Student: Our target is the PAS and helix-turn-helix domain-containing protein from Burkholderiales, or perhaps one domain of it: MCISVDRVIQCANEALASMFGYACPALDGQSFQVLYPTVAEFLRTGERIVPIMSAKGRYSDERIMRRANGELFWCHVSGRALDPQQALGAGVWTFEDVSEKRPVTAELTPREREIAALLVEGKTSKMIARETDLSPRTVEMYRAKLMRKFSASTSTELVHKLMGVTR
The starting binder is a nanobody of 120 residues: EVQLVESGGGLVQPGGSLRLSCTTSTSLRLASKAGWYRQAPGKQRELVASINFAGITEYADSMKGRFTISRDNARNTVFLEMNNLTTEDTAVYYCNARIAPNGRRIEDYWGQGTQVTVSS

This is the structural model for those sequences.
Amino acid sequence: MCISVDRVIQCANEALASMFGYACPALDGQSFQVLYPTVAEFLRTGERIVPIMSAKGRYSDERIMRRANGELFWCHVSGRALDPQQALGAGVWTFEDVSEKRPVTAELTPREREIAALLVEGKTSKMIARETDLSPRTVEMYRAKLMRKFSASTSTELVHKLMGVTR
Amino acid sequence: EVQLVESGGGLVQPGGSLRLSCTTSTSLRLASKAGWYRQAPGKQRELVASINFAGITEYADSMKGRFTISRDNARNTVFLEMNNLTTEDTAVYYCNARIAPNGRRIEDYWGQGTQVTVSS
Repeated sequence: MCISVDRVIQCANEALASMFGYACPALDGQSFQVLYPTVAEFLRTGERIVPIMSAKGRYSDERIMRRANGELFWCHVSGRALDPQQALGAGVWTFEDVSEKRPVTAELTPREREIAALLVEGKTSKMIARETDLSPRTVEMYRAKLMRKFSASTSTELVHKLMGVTR
Repeated sequence: EVQLVESGGGLVQPGGSLRLSCTTSTSLRLASKAGWYRQAPGKQRELVASINFAGITEYADSMKGRFTISRDNARNTVFLEMNNLTTEDTAVYYCNARIAPNGRRIEDYWGQGTQVTVSS
């Protein structure tokens, strides 16, 4: 886990550093940006988190993140604001590596990864369009691309494969 | 390289107002925090106001109620509205942003400063 201020890691424990492939204390003083596959994903995730943290003082999701060596992996992320009125100001963040249960098996674009994460959360195309500021038509285009990459015939089958179904 | 460019400084009478602007060469959305500092002759640089990526603001006590910081991510610009200025507000005002460009370590970037002079 780590403590953050303004999306900057103040101190990370050895477990977090090891999970992401960093030597402790190499994450201290680093932006959360280094843990994301791309800058765009870092920025858009922050925009999605702010209203939830402001309203509830806590946030959780599952998303694809990046280790120091460039490996992408599914991660369960939970956060708690120290002051609910200062969203993502000071917070405590925990990370759980779920790659053993849910391996990254396809090469996805930044938008495909974001759509995949929202599908795993059970969100509809309409909800995804609203949260990503995309048209529903564009979201359906990304869903079709994901279905092709995962060889899924239905949206239900796609979600099942994204969740890491046993073969 | 990240560059910050200030504008809006100048000469103003006591009780007057000024609006400072700071434009960043990179996306301001990448800034964890941005703000304004000032340095009067013979004094140390001091925080005036800051605003983080989520819009949370911080003001030095002497500026509370007189100064307002804001940001416009679309224009990559941070603003400082200064009202009810006094001669004690005479200083060079510096824009600051804390940014990790291209996933590097977070660092502070500074503008060249803009002079604000409050004089009758």
Where do the two meet?

Tutor: Number each chain from 1, straight along; these aren't the usual antibody numbers. On the target, the site combines the loop residues D6 and R7, V8 on a strand, the loop from A26 to S31, one face of a helix (L43, G46, E47, V50) and the loop from Q86 to G89. On the binder, CDR1 puts R29 and L30 against the target's L43, with R29 also in a salt bridge to E47, while S32 and K33 meet D6, K33 through a salt bridge. In CDR2, N52 hydrogen-bonds to D6, F53 covers D6, R7 and L88, A54 touches V50, and I56 touches Q86. In CDR3, R105 hydrogen-bonds to the backbone of D28 and I106 sits against V8. Keep in mind that nothing here has been tested at the bench: the structures and the effects on binding are all a model's predictions.

Student: Consider S32→Y + K33→Q + R104→Q. Does it raise, lower, or preserve predicted binding?

Tutor: Lowers it, by a large margin in the prediction. In the starting design, S32 and K33 both meet the target's D6, and R104 in CDR3 only grazes Q30. The model can't place this variant reliably, so there are no new contacts to compare. Glutamine has no charge to pair with D6, which may contribute, but three swaps together can't be separated. The starting design remains the running best.

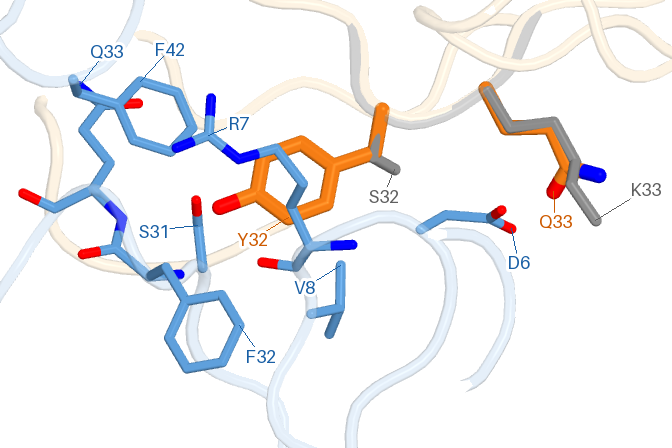
S32→Y and K33→Q laid onto the earlier design's pose, old side chains gray and new ones orange, with target residues including D6, S31 and Q33 in blue. Each close-up shows one of several predicted models, with close polar atoms joined by dashes; some don't hold up in repeat predictions, and the text doesn't count them.

Student: True or false: A100→E would cost the binder some of its predicted binding.

Tutor: True, and the predicted loss is large. A100 is a small CDR3 residue that just brushes the target's S31 and Q33. With glutamate there, the model finds no placement it trusts. A likely reason is size: a longer side chain may not fit where alanine does. The swap is dropped.

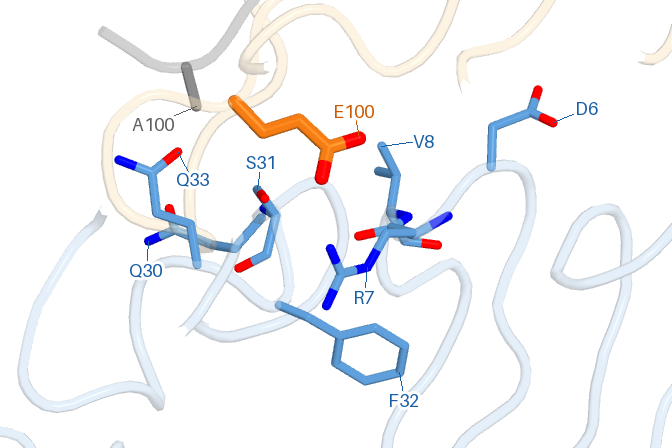
A100→E laid onto the earlier design's pose, near target residues S31, F32 and Q33.

Student: Verdict on N52→H?

Tutor: Detrimental, with a large predicted drop. N52, in CDR2, both hydrogen-bonds to the target's D6 and rests against it. The histidine variant gets no dependable pose, so the fate of those contacts is unknown. Histidine is polar too, so polarity alone doesn't explain the loss; its bulkier ring may simply suit this spot less than a compact amide. Asparagine stays.

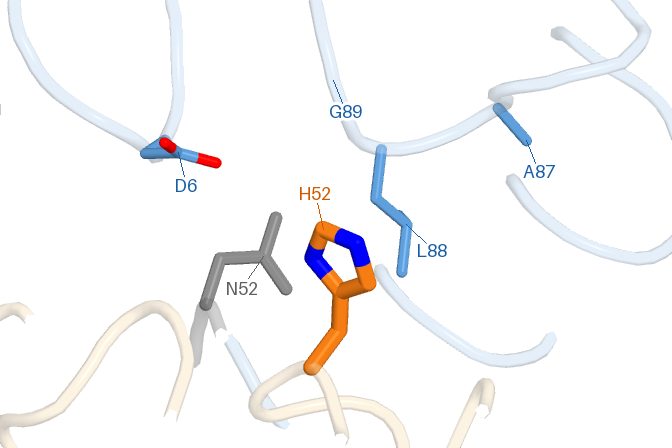
N52→H beside target residues D6, A87, L88 and G89.

Student: Now S32→Q by itself. Does it raise, lower, or preserve predicted binding?

Tutor: Lowers it, again by a lot. This tests position 32 alone, where the small CDR1 serine sits against D6. Glutamine is also polar and uncharged, yet the modelled complex loses its definite arrangement. That points to size, though only as an inference: the space by D6 may have no room for a longer side chain. The running best is still the starting design.

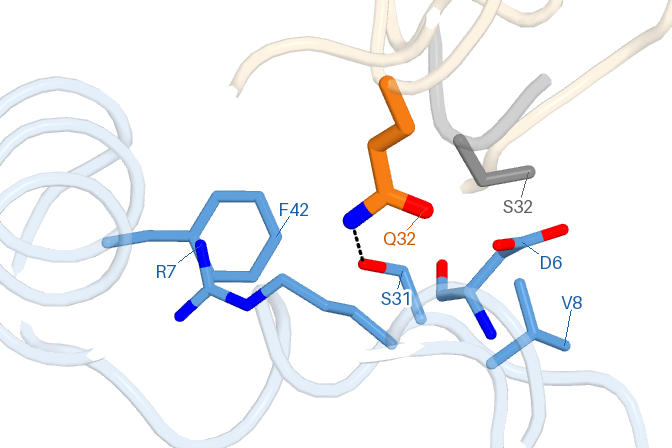
S32→Q near target residues D6, R7, V8, S31 and F42.

Student: True or false: R29→H + N52→Y + F53→L would cost the binder some of its predicted binding.

Tutor: True; the model expects a large loss. Before the change, R29 lies on L43 and pairs with E47, N52 bonds to D6, and F53 spans D6, R7 and L88. Afterwards the binder's position is too uncertain to read. N52→Y again puts a ring in place of the small amide, which may hurt, but the blame can't be divided among the three. None is kept.

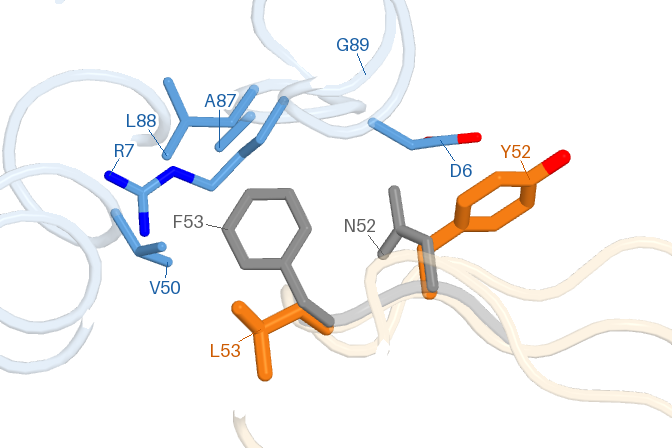
N52→Y and F53→L laid onto the earlier design's pose, with target residues D6, R7, V50 and L88 among those drawn.

Student: Verdict on F53→Q?

Tutor: Neutral: predicted binding is about the same. Phenylalanine's broad contact with D6, R7 and L88 shrinks to light touches on R7, F42 and L88. Meanwhile, N52 gains a hydrogen bond to the backbone of A87, and A54 now rests on A87. Those gains may offset the lost aromatic surface. With no predicted advantage, glutamine isn't carried forward and F53 stays.

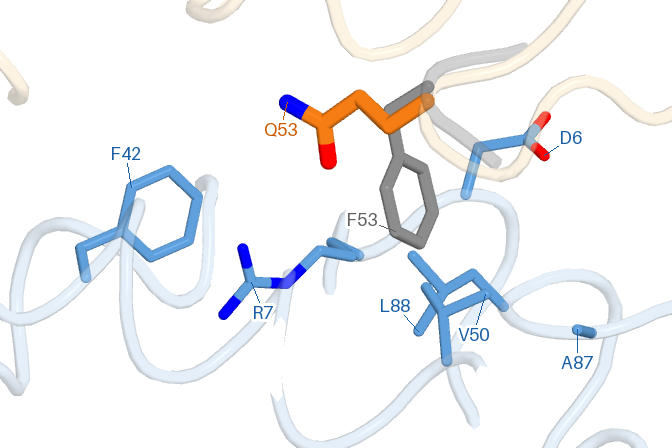
F53→Q with target residues D6, R7, F42, V50, A87 and L88.

Student: Consider N52→F. Does it raise, lower, or preserve predicted binding?

Tutor: Lowers it, and the predicted fall is large. Phenylalanine can't replace the side-chain hydrogen bond that N52 makes to D6, and it is bulkier as well. The model reaches no firm pose, so the contacts can't show which matters more. Both histidine and phenylalanine fail here as single swaps, which fits a preference for something compact. N52 stays.

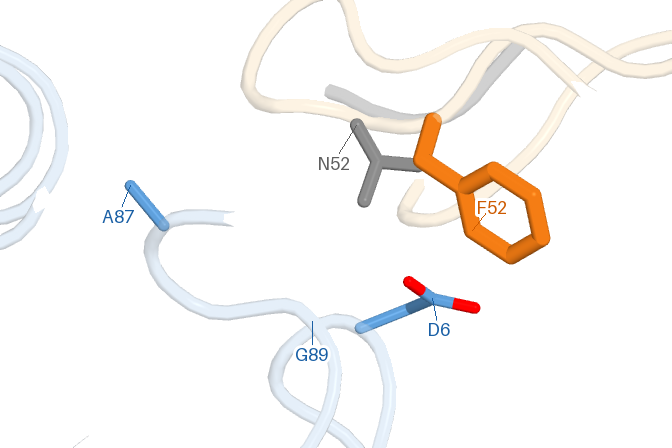
N52→F laid onto the earlier design's pose, near target residues D6, A87 and G89.

Student: True or false: F53→W + N102→S + R104→K would cost the binder some of its predicted binding.

Tutor: False; it is predicted to gain binding. The new tryptophan in CDR2 keeps D6 and R7, adds G46 and V50, and hydrogen-bonds to the backbone of L88. N52 gains a bond to that same backbone. In CDR3, S102 still only skims Q33, and K104 only skims Q30, as their predecessors did. The contact changes therefore centre on the larger aromatic, though no design separates the three swaps. All three are carried forward in the new running best.

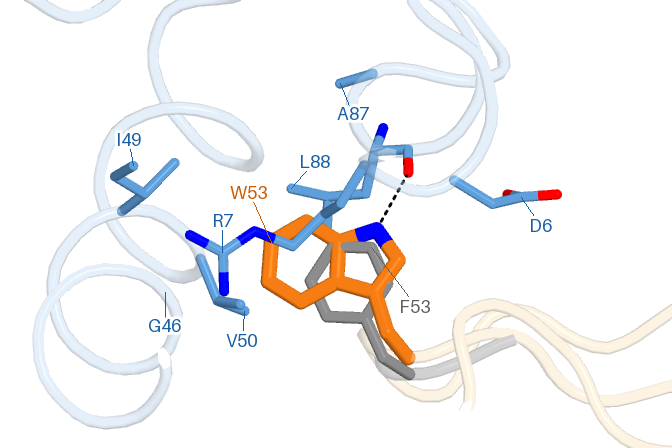
F53→W among target residues D6, R7, G46, I49, V50, A87 and L88.

Student: Verdict on R29→Y + W53→Q + A100→H, starting from that one?

Tutor: Detrimental, with a large predicted loss. It removes R29's salt bridge to E47 and W53's wide contact, and it enlarges A100. The model has no settled pose to offer. Losing the tryptophan's aromatic surface may matter, but so may either of the other swaps. The running best keeps R29, W53 and A100.

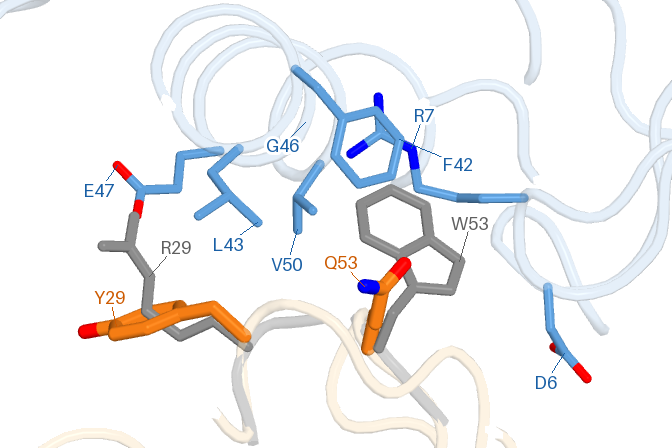
R29→Y and W53→Q laid onto the earlier design's pose, with target residues including L43, G46, E47 and V50.

Student: Consider I56→E. Does it raise, lower, or preserve predicted binding?

Tutor: Raises it, in the model's estimate. In the running best, I56 at the end of CDR2 rests on the target's L88. Glutamate keeps that contact, adds Q86, and hydrogen-bonds to the backbone of A87, L88 and G89. Nearby, W53 now also lies on L88, and the backbone of T57 bonds to Q86, while N52 loses its bond to the backbone of L88. The likely reason is polarity: glutamate can hydrogen-bond to this loop and isoleucine's side chain can't. E56 joins the running best.

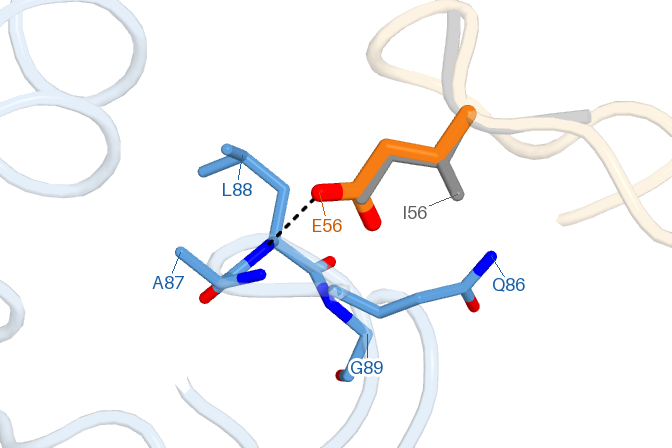
I56→E beside target residues Q86, A87, L88 and G89.

Student: True or false: R105→P would cost the binder some of its predicted binding.

Tutor: True, and heavily, by prediction. R105 is a CDR3 residue that hydrogen-bonds to the backbone of D28 and lies along G29 and Q30. Proline's side chain has neither the charge nor the hydrogen-bonding ability of arginine, which probably matters here. The variant's placement is too doubtful to show more. Arginine is retained.

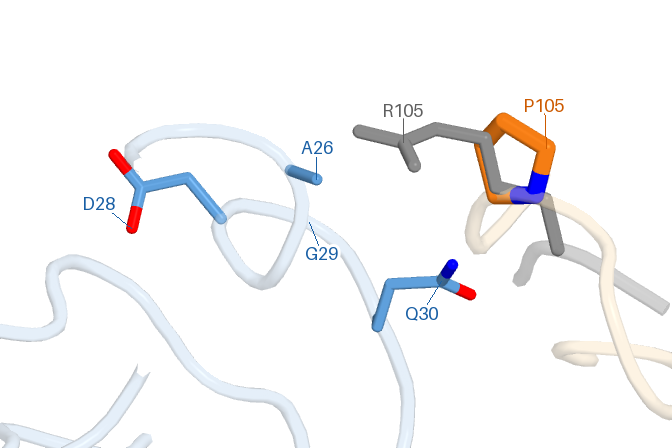
R105→P laid onto the earlier design's pose, near target residues A26, D28, G29 and Q30.

Student: Verdict on A54→V + E56→Q + R105→S?

Tutor: Detrimental: predicted binding drops plainly, though not drastically. V54 still rests on L88, as A54 did. Q56 only grazes L88 and loses all of glutamate's backbone hydrogen bonds. S105 gives up the backbone of D28 for a bond to Q30. W53 loses its contact and its bond to L88, T57 loses its bond to Q86, and N52 gains contact with D6. Fewer polar links to the 86–89 loop could explain the drop, but the swaps can't be judged one by one. None is carried forward.

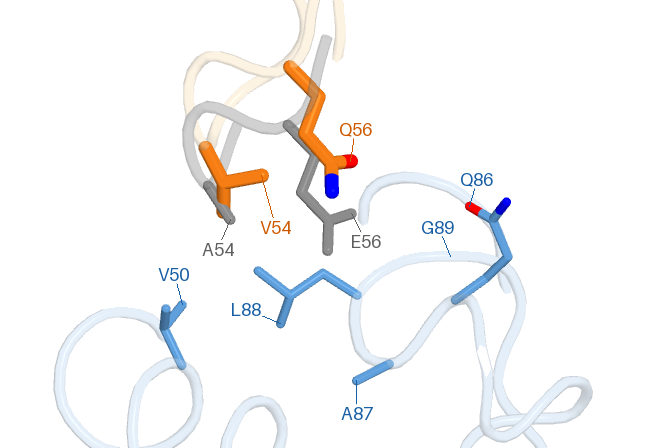
A54→V and E56→Q with target residues V50, Q86, A87, L88 and G89.

Student: Consider L30→M + G103→T + R105→S. Does it raise, lower, or preserve predicted binding?

Tutor: Lowers it, with a large predicted loss, and the binder moves to another part of the target. M30 now lies against R137 and T138, its backbone bonding to S135 and T138, where L30 had rested on L43. T103 touches T109, whereas G103 had skimmed Q33 and V34. S105 has no lasting contact, so arginine's bond to D28 has no replacement. The contacts don't say which swap causes the move. The running best is unchanged.

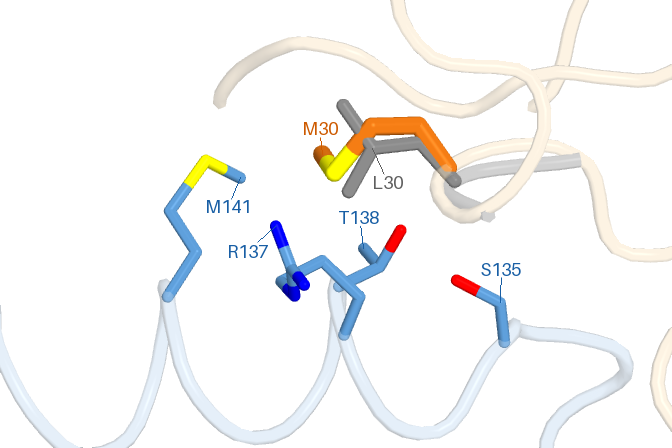
L30→M in the new pose, with the old binder laid onto it and target residues S135, R137, T138 and M141.

Student: True or false: S32→Y + E56→R + R105→T would cost the binder some of its predicted binding.

Tutor: True; a large loss is expected. The swaps replace the small serine at D6, the glutamate that bonds to the 87–89 backbone, and the arginine that bonds to D28. The model can't say with any confidence where the result sits. Tyrosine's bulk at position 32 is one plausible problem, given what glutamine does there alone, but the other two may contribute. All three are dropped.

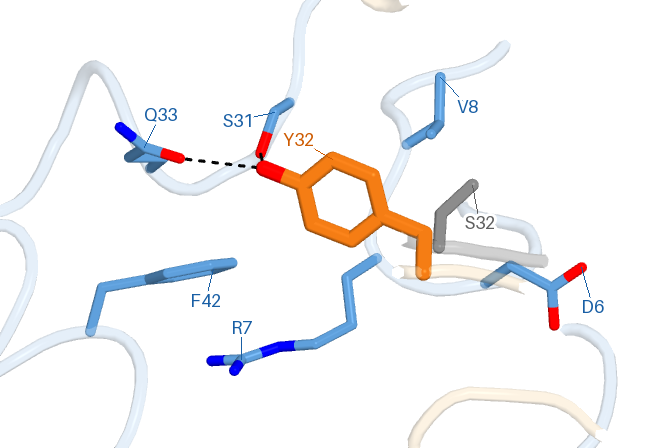
S32→Y near target residues D6, R7, V8, S31, Q33 and F42.

Student: Verdict on A54→P?

Tutor: Detrimental, and severely so in the prediction. A54 is a small CDR2 residue resting on L88, between two residues, W53 and E56, that carry much of the contact. Proline makes the chain more rigid, which may disturb this part of the loop. That is only an inference, since the model gives no trustworthy pose. Alanine stays.

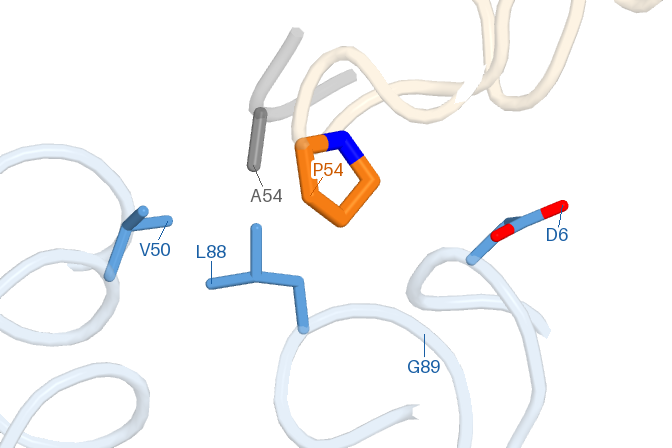
A54→P with target residues D6, V50, L88 and G89.

Student: Consider A54→G + E56→Q + R105→L. Does it raise, lower, or preserve predicted binding?

Tutor: Lowers it, by a large predicted margin. G54 just brushes V50 and L88. Q56 keeps its contact with Q86 and L88 and its bonds to the backbone of L88 and G89, but loses the one to A87. L105 still lies on G29 and Q30 without arginine's bond to D28, and T57's bond to Q86 goes too. Lost polar links may contribute, yet so many contacts survive that they don't fully explain so large a fall. The running best holds.

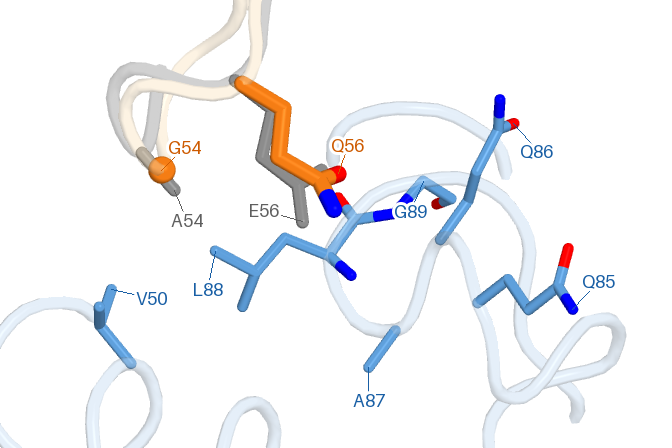
A54→G and E56→Q with target residues V50, Q85, Q86, A87, L88 and G89.

Student: True or false: R29→D would cost the binder some of its predicted binding.

Tutor: False; predicted binding is about the same. D29 still rests on L43 but loses the salt bridge to E47, and it now carries the same negative charge as E47. One would expect a penalty, and the contacts don't explain why none appears. Perhaps that salt bridge contributes little. With no gain, aspartate isn't adopted and R29 stays.

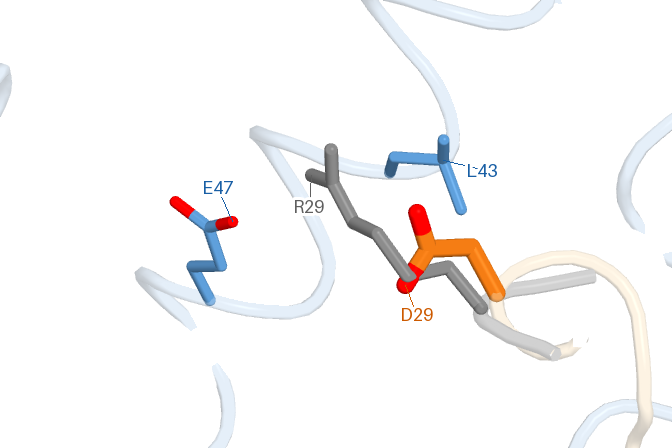
R29→D beside target residues L43 and E47.

Student: Verdict on K33→R?

Tutor: Beneficial: predicted binding improves. Both lysine and arginine form a salt bridge with the target's D6, so the key charge pairing is kept. The visible gain is next door, where N52 regains a hydrogen bond to the backbone of L88. That may help, though the contacts show little else to account for the improvement. R33 is carried forward.

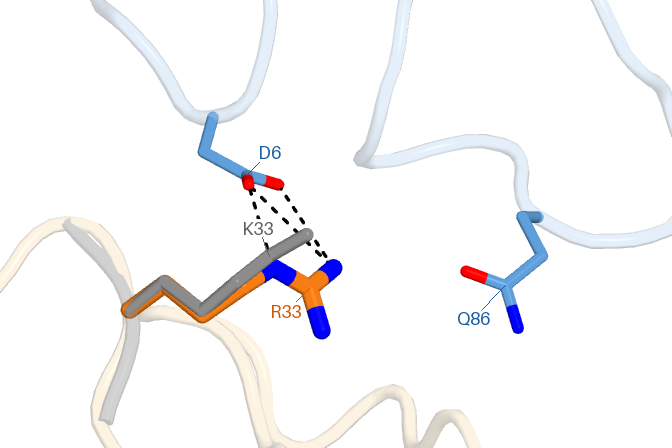
K33→R near target residues D6 and Q86.

Student: So which design finishes as the best?

Tutor: This last one, which carries K33→R, F53→W, I56→E, N102→S and R104→K. It is predicted to bind far better than the starting design, and the model is confident of its interface. Its sequence is: EVQLVESGGGLVQPGGSLRLSCTTSTSLRLASRAGWYRQAPGKQRELVASINWAGETEYADSMKGRFTISRDNARNTVFLEMNNLTTEDTAVYYCNARIAPSGKRIEDYWGQGTQVTVSS

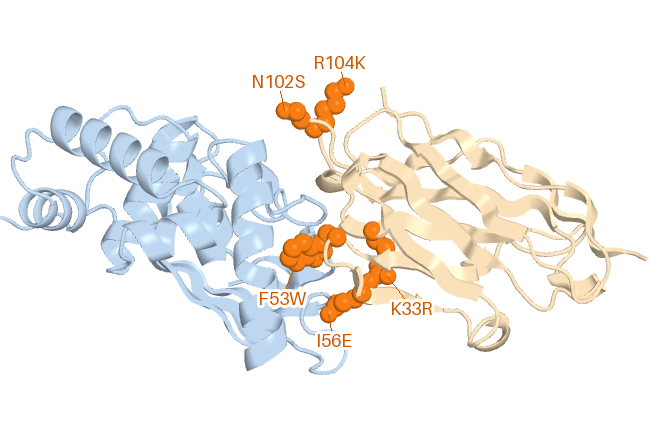
The whole final complex, target pale blue and binder pale orange, with the side chains that differ from the start as orange spheres.

Student: What does this target want from a binder?

Tutor: The predictions favor a positive charge at position 33 to pair with the target's D6, with arginine ahead of lysine. Beside it, they favor a small serine at 32 and a compact asparagine at 52. Glutamine alone at 32, and histidine or phenylalanine alone at 52, each bring a large predicted loss.

Student: And the rest of CDR2?

Tutor: At 53, a broad aromatic looks best, covering D6, R7, G46, V50 and L88. Keep some doubt, because tryptophan arrived with two other swaps and glutamine matched phenylalanine. At 56, glutamate is favored for its hydrogen bonds to the 87–89 backbone; glutamine and arginine were tried there only in losing combinations. At 54, alanine is the safe choice: proline alone does badly, while valine and glycine were never tested alone.

Student: What about the other two loops?

Tutor: In CDR3, the predictions favor arginine at 105, reaching the backbone of D28. Proline alone fails there, and serine, threonine and leucine appear only in losing mixtures. Position 100 seems to want something small, since glutamate alone costs a lot. In CDR1, position 29 tolerates aspartate, so its salt bridge to E47 looks dispensable. What to avoid, then, is bulk at 32 and 100, rings at 52, proline at 54 or 105, and giving up the positive charge that faces D6, though that last loss was only modelled alongside other swaps.